Mutating a minibinder against a Copia-like polyprotein

The target is the Copia-like polyprotein/retrotransposon from Ceratobasidium sp. AG-Ba.

Target sequence: MSNTGGTTGGTTAPNPNSSPLTTTAVLPSSSGSIRIPPLRGSENWRIWRVRMEDLLGELELMEYVDGMKAKPSTGASSLADWQKSDRKARGIIRRCVDDTVMTNILACETSSDVWTQLKQLYKVADIVAIIELR

Starting binder: QSLLLRIPKAIGKLIKKKDYSLAYELYKFASKFFKKSKHFKDKKEAKIIYNYLKRFRNFFKKLFKSQ

Backbone model:
């Protein structure tokens, strides 16, 4: 007989009247779970990127995302472990983007492809904004 | 207005200002980016973007051919 929740995330739901967008994504962390607001676009790209880099670094996944740990050759003994880590990194990123952002990365097969695509998109968004002001 | 429509309009603005170098670089980015974004959220928007990119391709093709 115990009504204690005991789970991470608690029993107190954040605003259950879902605003049109999820206010946070629940992601794994080394200490349990963490909540990060999903990437919506240019308006939250910079802070989202910092939070995501911190999380991926904590999980020792950033080297897959930035491409520093290259995919092993087909048949290499390390390929399966690489694929498992890359899939985890890609999944974490994809769980933390809005649906409108997701459509821009659906064709990306690796976490480094996803990361490169997002960086390029928001770099160009800054350039476009400057052009629009002129 | 969505970023996807803002990119082709920015290319057009640069062409009108005769900034062909930056216009061409932005066009190359847009062509590559939209190729990878196979699932447009708005099919009508996708058709508009495709038509812009087709017109830009033809424009740059003529521009470089005349040089």
């Amino acid at each position: 007989m115990s009504n204690t929740g005991g789970t991470t995330g608690g029993t107190t739901a954040p605003n259950p009247n879902s605003s049109p967008l999820t206010t946070t994504a629940v992601l794994p962390s080394s200490s349990g779970s963490i909540r990060i607001p999903p990437l919506r676009g240019s308006e939250n790209w910079r802070i989202w990127r910092v939070r995501m880099e911190d999380l991926l670094g904590e999980l020792e996944l950033m080297e897959y995302v930035d491409g520093m740990k290259a995919k092993p050759s087909t048949g290499a003994s390390s390929l399966a472990d690489w694929q498992k880590s890359d899939r985890k990194a890609r999944g974490i990123i994809r769980r933390c983007v809005d649906d409108t952002v997701m459509t821009n990365i659906l064709a990306c097969e690796t976490s480094s492809d996803v990361w490169t695509q997002l960086k390029q998109l928001y770099k160009v968004a800054d350039i476009v904004a400057i052009i629009e002001l002129r | 207005q969505s970023l996807l429509l803002r990119i082709p309009k920015a290319i057009g603005k640069l062409i009108k200002k005769k900034d062909y170098s930056l216009a061409y670089e932005l066009y190359k980015f847009a062509s590559k980016f939209f190729k990878k974004s196979k699932h447009f959220k708005d099919k009508k928007e996708a058709k508009i973007i495709y038509n812009y990119l087709k017109r830009f391709r033809n424009f740059f093709k003529k521009l470089f051919k005349s040089q």

All structures and effects here are computed predictions, with nothing measured in a laboratory.

Problem: In the binder's first helix, Ala10 rests against target Val128 and Ile131. In its second, Phe33 lies against target Asn104, Gln117 and Leu121. What do A10R and F33Y do together?

Solution: Predicted affinity falls sharply, and no reliable complex emerges. Arginine may be too large and charged for alanine's hydrophobic site, or the tyrosine hydroxyl may be hard to bury. The starting design remains the incumbent, the best so far.

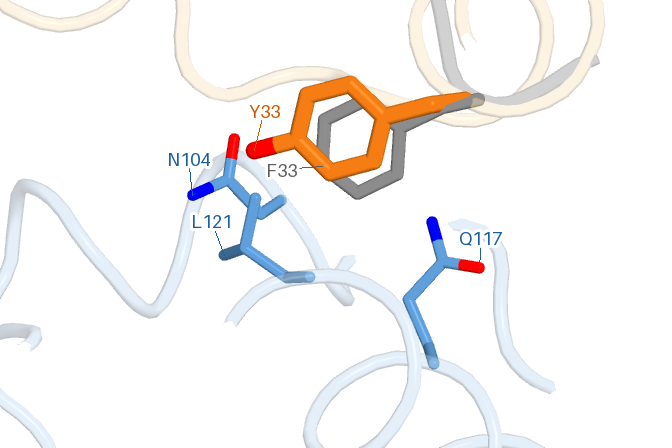
F33Y beside target Asn104, Gln117 and Leu121, with the old side chain gray, the new one orange and target residues blue. These views use one predicted model apiece and draw its polar contacts as dashes; a bond that most other predictions lack is treated as absent in the text.

Problem: Binder Leu22, in the second helix, only grazes target Ile131, while the binder's loop residue Lys41 has no lasting contact. How does a variant with L22I and K41A fare?

Solution: Predicted affinity is about the same, so the incumbent stays. Ile22 sits clear of the target, Ala41 meets target Thr103, and binder Leu3 reaches target Tyr122. These contacts seem to matter little on balance.

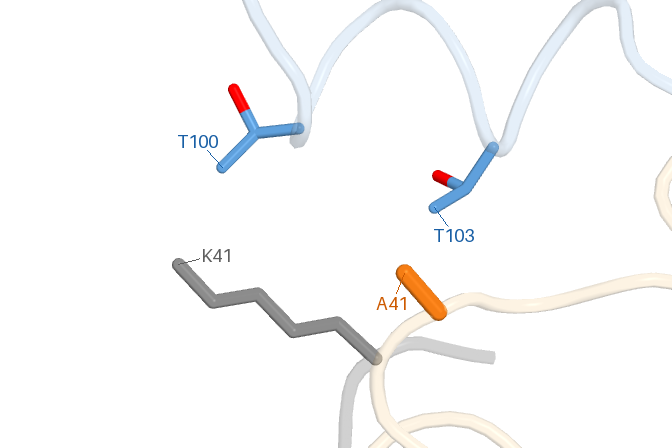
K41A with target Thr100 and Thr103.

Problem: Lys13, in the binder's first helix, hydrogen-bonds to the target backbone at Ile131, Glu132 and Arg134. His39, in its second, touches target Leu106. What follows from K13W and H39L?

Solution: The variant is predicted to bind more weakly and is dropped. Trp13 lies against target Ile131 and Arg134, and Leu39 against target Asn104. The new packing probably fails to replace the bonds that lysine's amino group donates to the backbone.

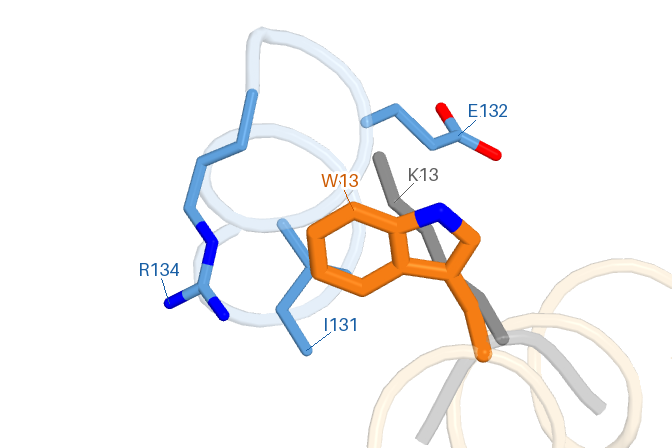
K13W with target Ile131, Glu132 and Arg134.

Problem: Binder Lys17, in the first helix, holds its positive charge near target Arg134, while Tyr50, in the binder's third helix, has no stable contact. What is the effect of K17E and Y50K?

Solution: Predicted affinity rises, and this variant becomes the incumbent. Glu17 forms a salt bridge with target Arg134. Turning repulsion into attraction is the likeliest reason, although Y50K, still out of contact, is not tested separately.

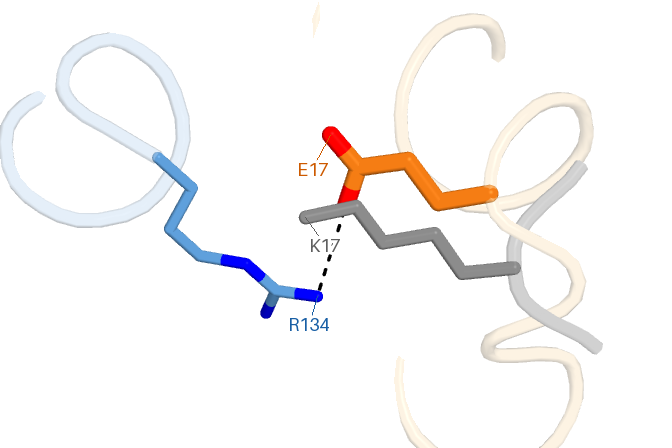
K17E with target Arg134.

Problem: Leu4, in the binder's first helix, touches target Asn104, and Ser37, in its second, brushes target Asn104 and Gln117. What happens with L4V and S37E?

Solution: Predicted binding is essentially unchanged, and neither mutation is kept. Neither new side chain holds a contact, but binder His39 gains a hydrogen bond to target Asn104, which may offset the losses.

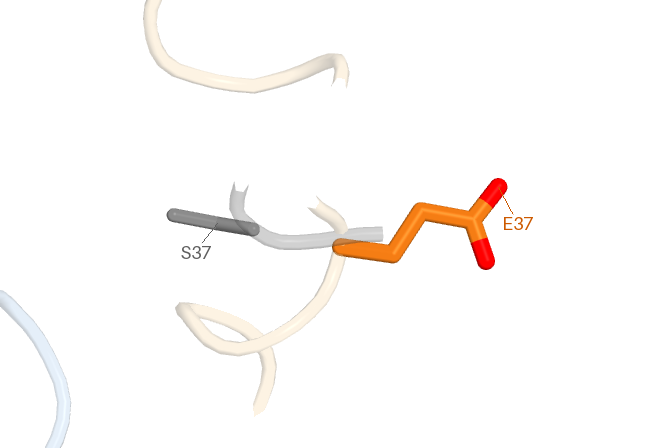
S37E, with no target residue near enough to be drawn.

Problem: In the binder's second helix, Leu22 sits against target Ile131, and Leu26 skims target Val124, Val128 and Ile131. What comes of L22Y and L26A?

Solution: The variant is predicted to bind much more weakly, with no dependable placement on the target, and is discarded. Enlarging one leucine while shortening the other may spoil the fit to this hydrophobic patch or disturb the binder's own core.

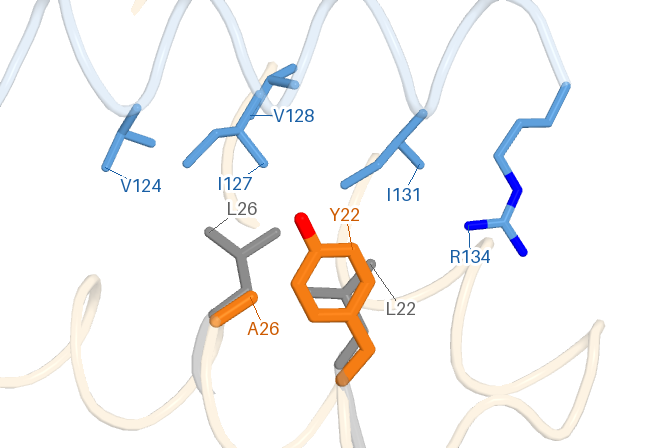
L22Y and L26A with target Val124, Ile127, Val128, Ile131 and Arg134.

Problem: In the same helix, binder Ser21 has no regular partner on the target, and Phe29 presses on target Gln120 and Val124. How do S21E and F29M affect the design?

Solution: This variant is predicted to bind more tightly and takes over as incumbent. Met29 lies along target Lys123, Val124 and Ile127, binder Leu26 reaches target Val128, and binder Phe33 gains a backbone hydrogen bond to target Gln117. Flexible methionine may let the helix settle better, though Glu21 could contribute without touching the target.

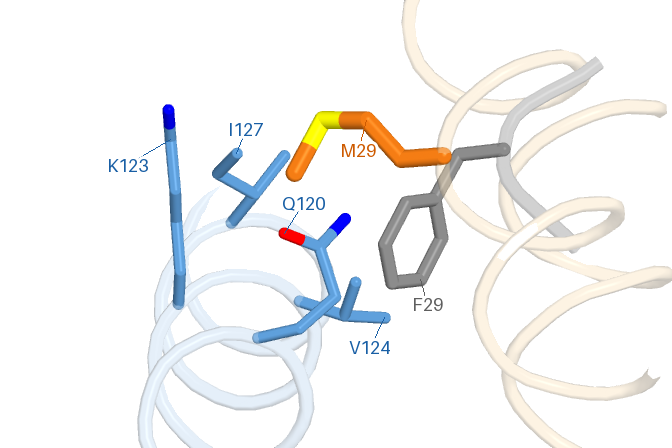
F29M with target Gln120, Lys123, Val124 and Ile127.

Problem: Asp19, in a binder loop, forms a salt bridge with target Arg134, and binder Met29 contacts target Lys123, Val124 and Ile127. What do D19E and M29F bring?

Solution: Predicted affinity falls, so the incumbent stands. Glu19 keeps the salt bridge and Phe29 returns to target Gln120 and Val124, but binder Leu26 loses target Val128 and binder Phe33 loses target Asn104. Two rings a helical turn apart may hinder each other, though the longer Glu19 could share the blame.

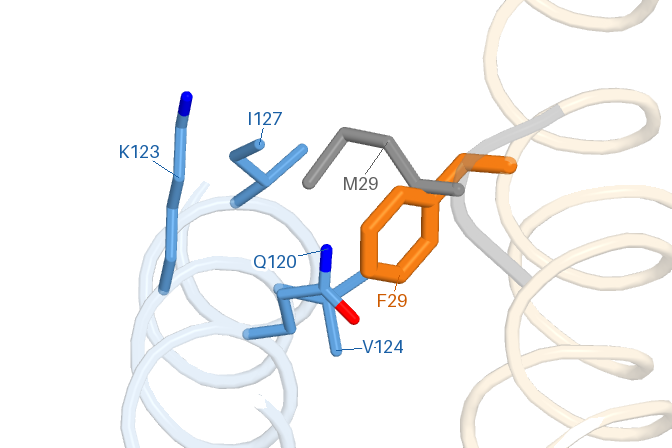
M29F with target Gln120, Lys123, Val124 and Ile127.

Problem: Arg6, in the binder's first helix, lies across target Val128 and forms a salt bridge with target Glu132. Binder Leu22 only just reaches target Arg134. What results from R6E and L22F?

Solution: Predicted affinity drops steeply, leaving no trustworthy complex, and the variant is set aside. Glu6 would face the negative charge of target Glu132, a plausible cause, and the bulkier Phe22 may add strain.

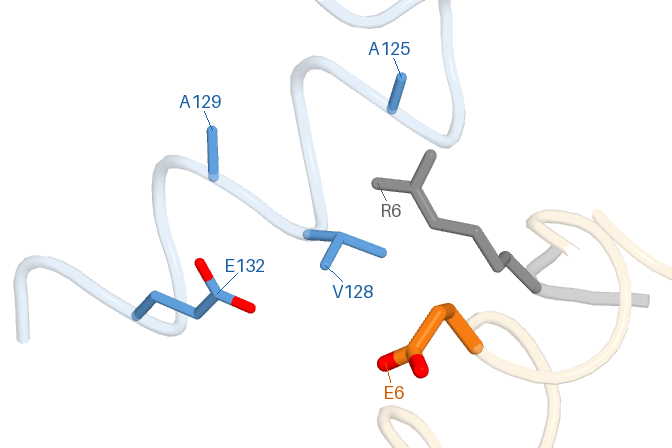
R6E with target Ala125, Val128, Ala129 and Glu132.

Problem: Binder Leu26 touches target Val128, and binder Met29 spans target Lys123, Val124 and Ile127. How does the design respond to L26T and M29R?

Solution: It is predicted to bind more weakly, and the incumbent stays. Thr26 merely brushes target Ile127 and Ile131. Arg29 still meets target Lys123 and Ile127, but brings a positive charge beside that lysine. Repulsion and thinner hydrophobic packing probably both count.

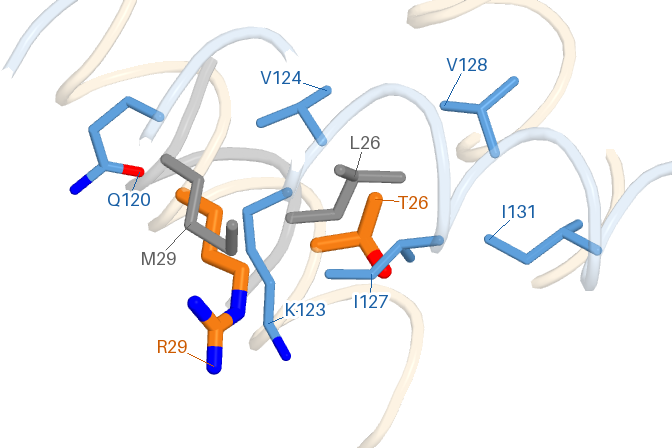
L26T and M29R with target Gln120, Lys123, Val124, Ile127, Val128 and Ile131.

Problem: Binder Met29 covers target Lys123, Val124 and Ile127, while binder Phe33 covers target Asn104, Gln117 and Leu121. What if both shrink, through M29S and F33L?

Solution: Predicted affinity holds roughly level, and the incumbent is retained. Ser29 hydrogen-bonds to target Gln120. Leu33 keeps the backbone bond to target Gln117 and fits against target Gln120, Leu121 and Val124, apparently taking over some of methionine's packing.

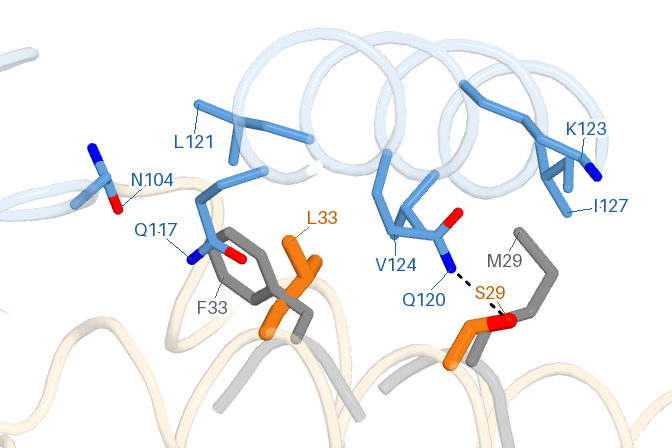
M29S and F33L with target Asn104, Gln117, Gln120, Leu121, Lys123, Val124 and Ile127.

Problem: Leu14, in the binder's first helix, touches target Ile131, and binder Met29 reaches target Lys123, Val124 and Ile127. What do the beta-branched replacements L14I and M29V do?

Solution: Predicted affinity falls, and neither is kept. Ile14 preserves its contact, but Val29 meets only target Gln120 and Val124. Binder Leu26 loses target Val128, and binder Lys38 loses its backbone hydrogen bond with target Thr103, suggesting that the second helix sits less well.

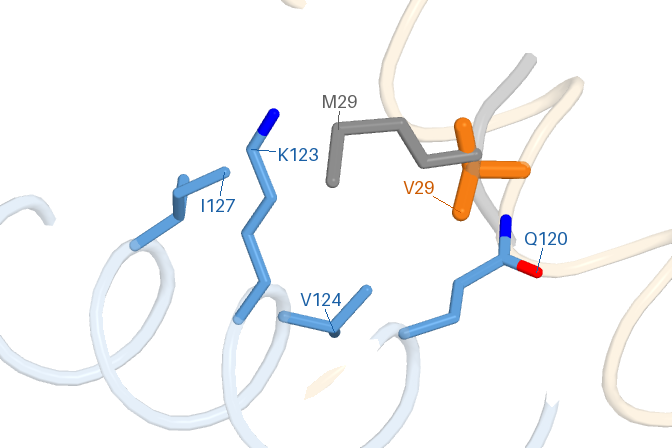
M29V with target Gln120, Lys123, Val124 and Ile127.

Problem: Binder Arg6 engages target Val128 and Glu132, and binder Phe33 engages target Asn104, Gln117 and Leu121. Where do R6F and F33N lead?

Solution: The variant is predicted to bind far more weakly, cannot be placed with confidence, and is dropped. Phenylalanine cannot form arginine's salt bridge, and asparagine offers little hydrophobic surface. Either loss could be responsible.

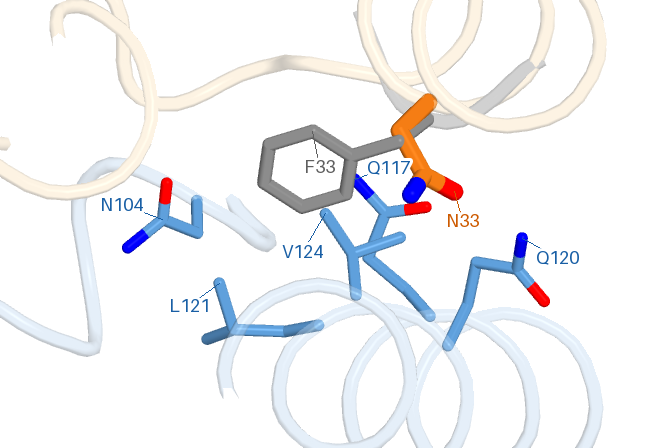
F33N with target Asn104, Gln117, Gln120, Leu121 and Val124.

Problem: Binder Ala10 nestles against target Val128 and Ile131. Lys38, in the binder's second helix, touches target Thr103 and Leu106 and shares a backbone hydrogen bond with the threonine. What happens with A10W and K38Q?

Solution: Predicted affinity falls a long way, with no credible bound arrangement, and the incumbent stays. Tryptophan probably cannot fit where alanine does. That agrees with the A10R variant, although neither isolates this position.

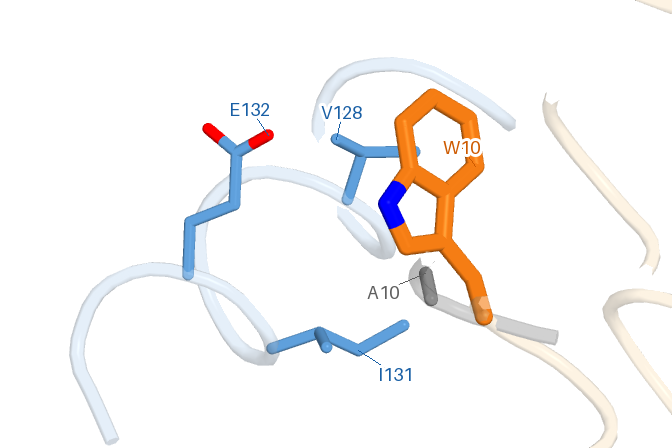
A10W with target Val128, Ile131 and Glu132.

Problem: Binder Phe33 contacts target Asn104, Gln117 and Leu121, and binder Ser37, a turn later, also touches that asparagine. What is the result of F33N with S37Q?

Solution: Much weaker binding is predicted, so the variant is discarded. Asn33 touches only target Gln120, Gln37 scarcely reaches target Thr103 and Asn104, and binder Lys36 and Lys38 lose contacts. Removing the ring while lengthening its neighbor seems to loosen this end of the helix.

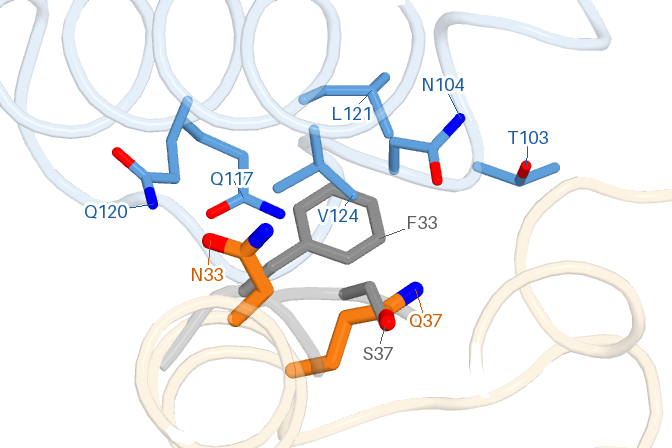
F33N and S37Q with target Thr103, Asn104, Gln117, Gln120, Leu121 and Val124.

Problem: Binder Lys13 hydrogen-bonds to the backbone of target Ile131 and Arg134, and binder Glu17 pairs with that arginine's charge. How do K13W and E17Y fare?

Solution: Predicted affinity falls, leaving the incumbent in place. Trp13 leans on target Ile131 and Arg134 without the hydrogen bonds, and Tyr17 finds no stable partner. Both variants with Trp13 thus suggest that polar bonds suit this end of the target better than aromatic bulk.

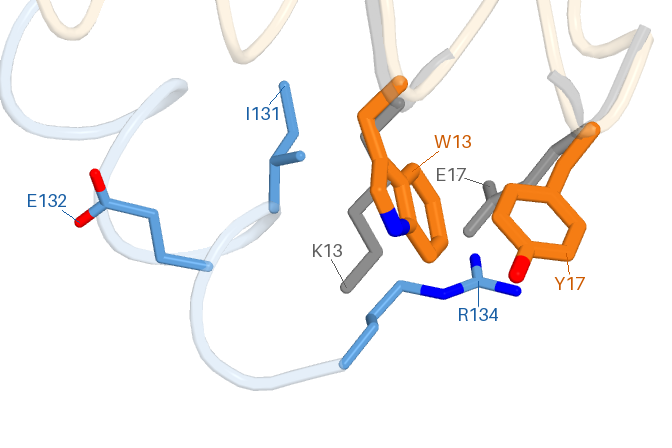
K13W and E17Y with target Ile131, Glu132 and Arg134.

Problem: Binder Met29 rests on target Lys123, Val124 and Ile127, and binder Phe33 on target Asn104, Gln117 and Leu121. What do M29F and F33N do together?

Solution: The variant is predicted to bind more tightly and becomes the incumbent. Phe29 covers target Leu121 as well as Gln120 and Val124, while Asn33 hydrogen-bonds to target Asn104. Each mutation also appears in losing variants, so they probably depend on each other: the ring at binder position 29 takes over the leucine, freeing position 33 for a polar role.

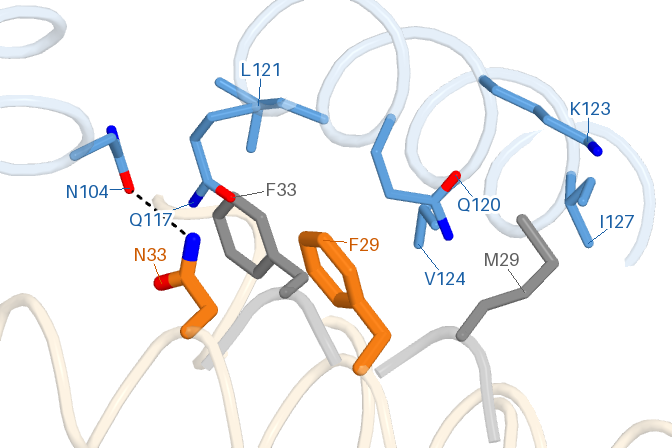
M29F and F33N with target Asn104, Gln117, Gln120, Leu121, Lys123, Val124 and Ile127.

Problem: Binder Arg6 contacts target Val128 and bridges to target Glu132, while binder Phe29 lies on target Gln120, Leu121 and Val124. What follows from R6K and F29W?

Solution: Predicted affinity falls sharply, and the incumbent stands. Trp29 keeps the same partners, but Lys6 hardly reaches its own, and binder Leu3 loses target Val124 and Val128. Positive charge alone may not replace arginine's reach, or the larger ring may shift the binder.

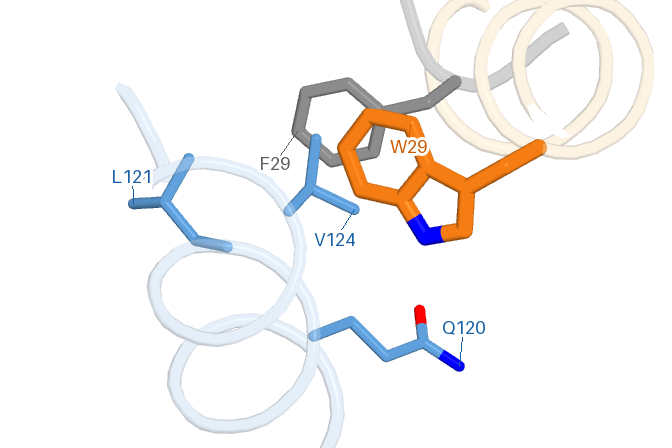
F29W with target Gln120, Leu121 and Val124.

Problem: Binder Arg6 and Leu26 both touch target Val128, and the arginine also pairs with target Glu132. What comes of R6E and L26F?

Solution: The variant is predicted to bind much more weakly, yields no reliable complex, and is not kept. Repulsion from target Glu132 would explain both Glu6 variants, though Phe26 may also crowd the interface.

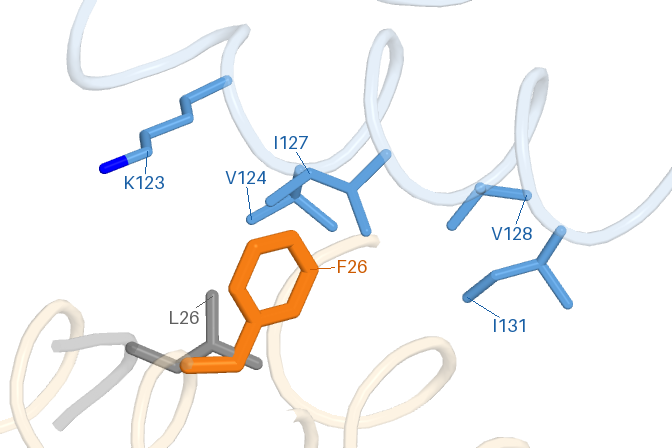
L26F with target Lys123, Val124, Ile127, Val128 and Ile131.

The best design overall carries K17E, S21E, F33N and Y50K, with binder position 29 back at phenylalanine. It is predicted to bind far more tightly than the start, and its interface is modelled with confidence.

Final binder: QSLLLRIPKAIGKLIKEKDYELAYELYKFASKNFKKSKHFKDKKEAKIIKNYLKRFRNFFKKLFKSQ

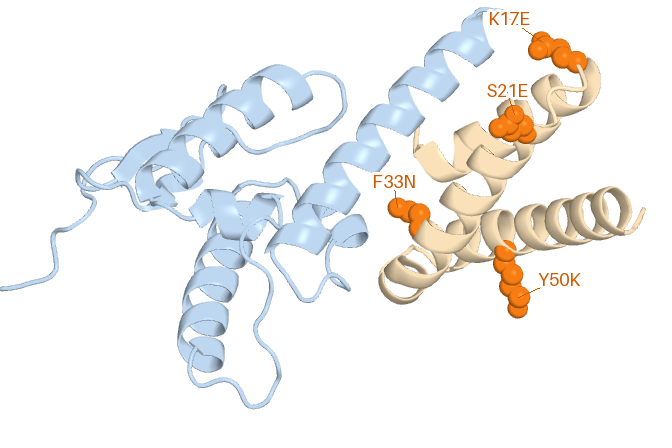
The whole final complex, with the target pale blue, the binder pale orange and side chains that differ from the start as orange spheres.

The predictions favor a hydrophobic face, made of binder Leu3, Ala10, Leu14, Leu22, Leu26 and Phe29, over the target's helical surface from Leu121 to Ile131, with binder Phe40 on target Thr103 and Leu106. Around it they favor matched polar groups: Arg6 for target Glu132, Lys13 for the target backbone at Arg134, and Glu17 for that arginine's charge. Binder positions 29 and 33 are best chosen together, so that one covers target Leu121. The preferred pair is Phe29 with Asn33, which bonds to target Asn104.

Because mutations come in pairs, what to avoid is an inference. In the binder, the predictions disfavor replacing Arg6, even with lysine, as well as bulk at position 10, tryptophan at 13, positive charge at 17 or 29, aromatic rings at 22 or 26, and a shorter side chain at 26.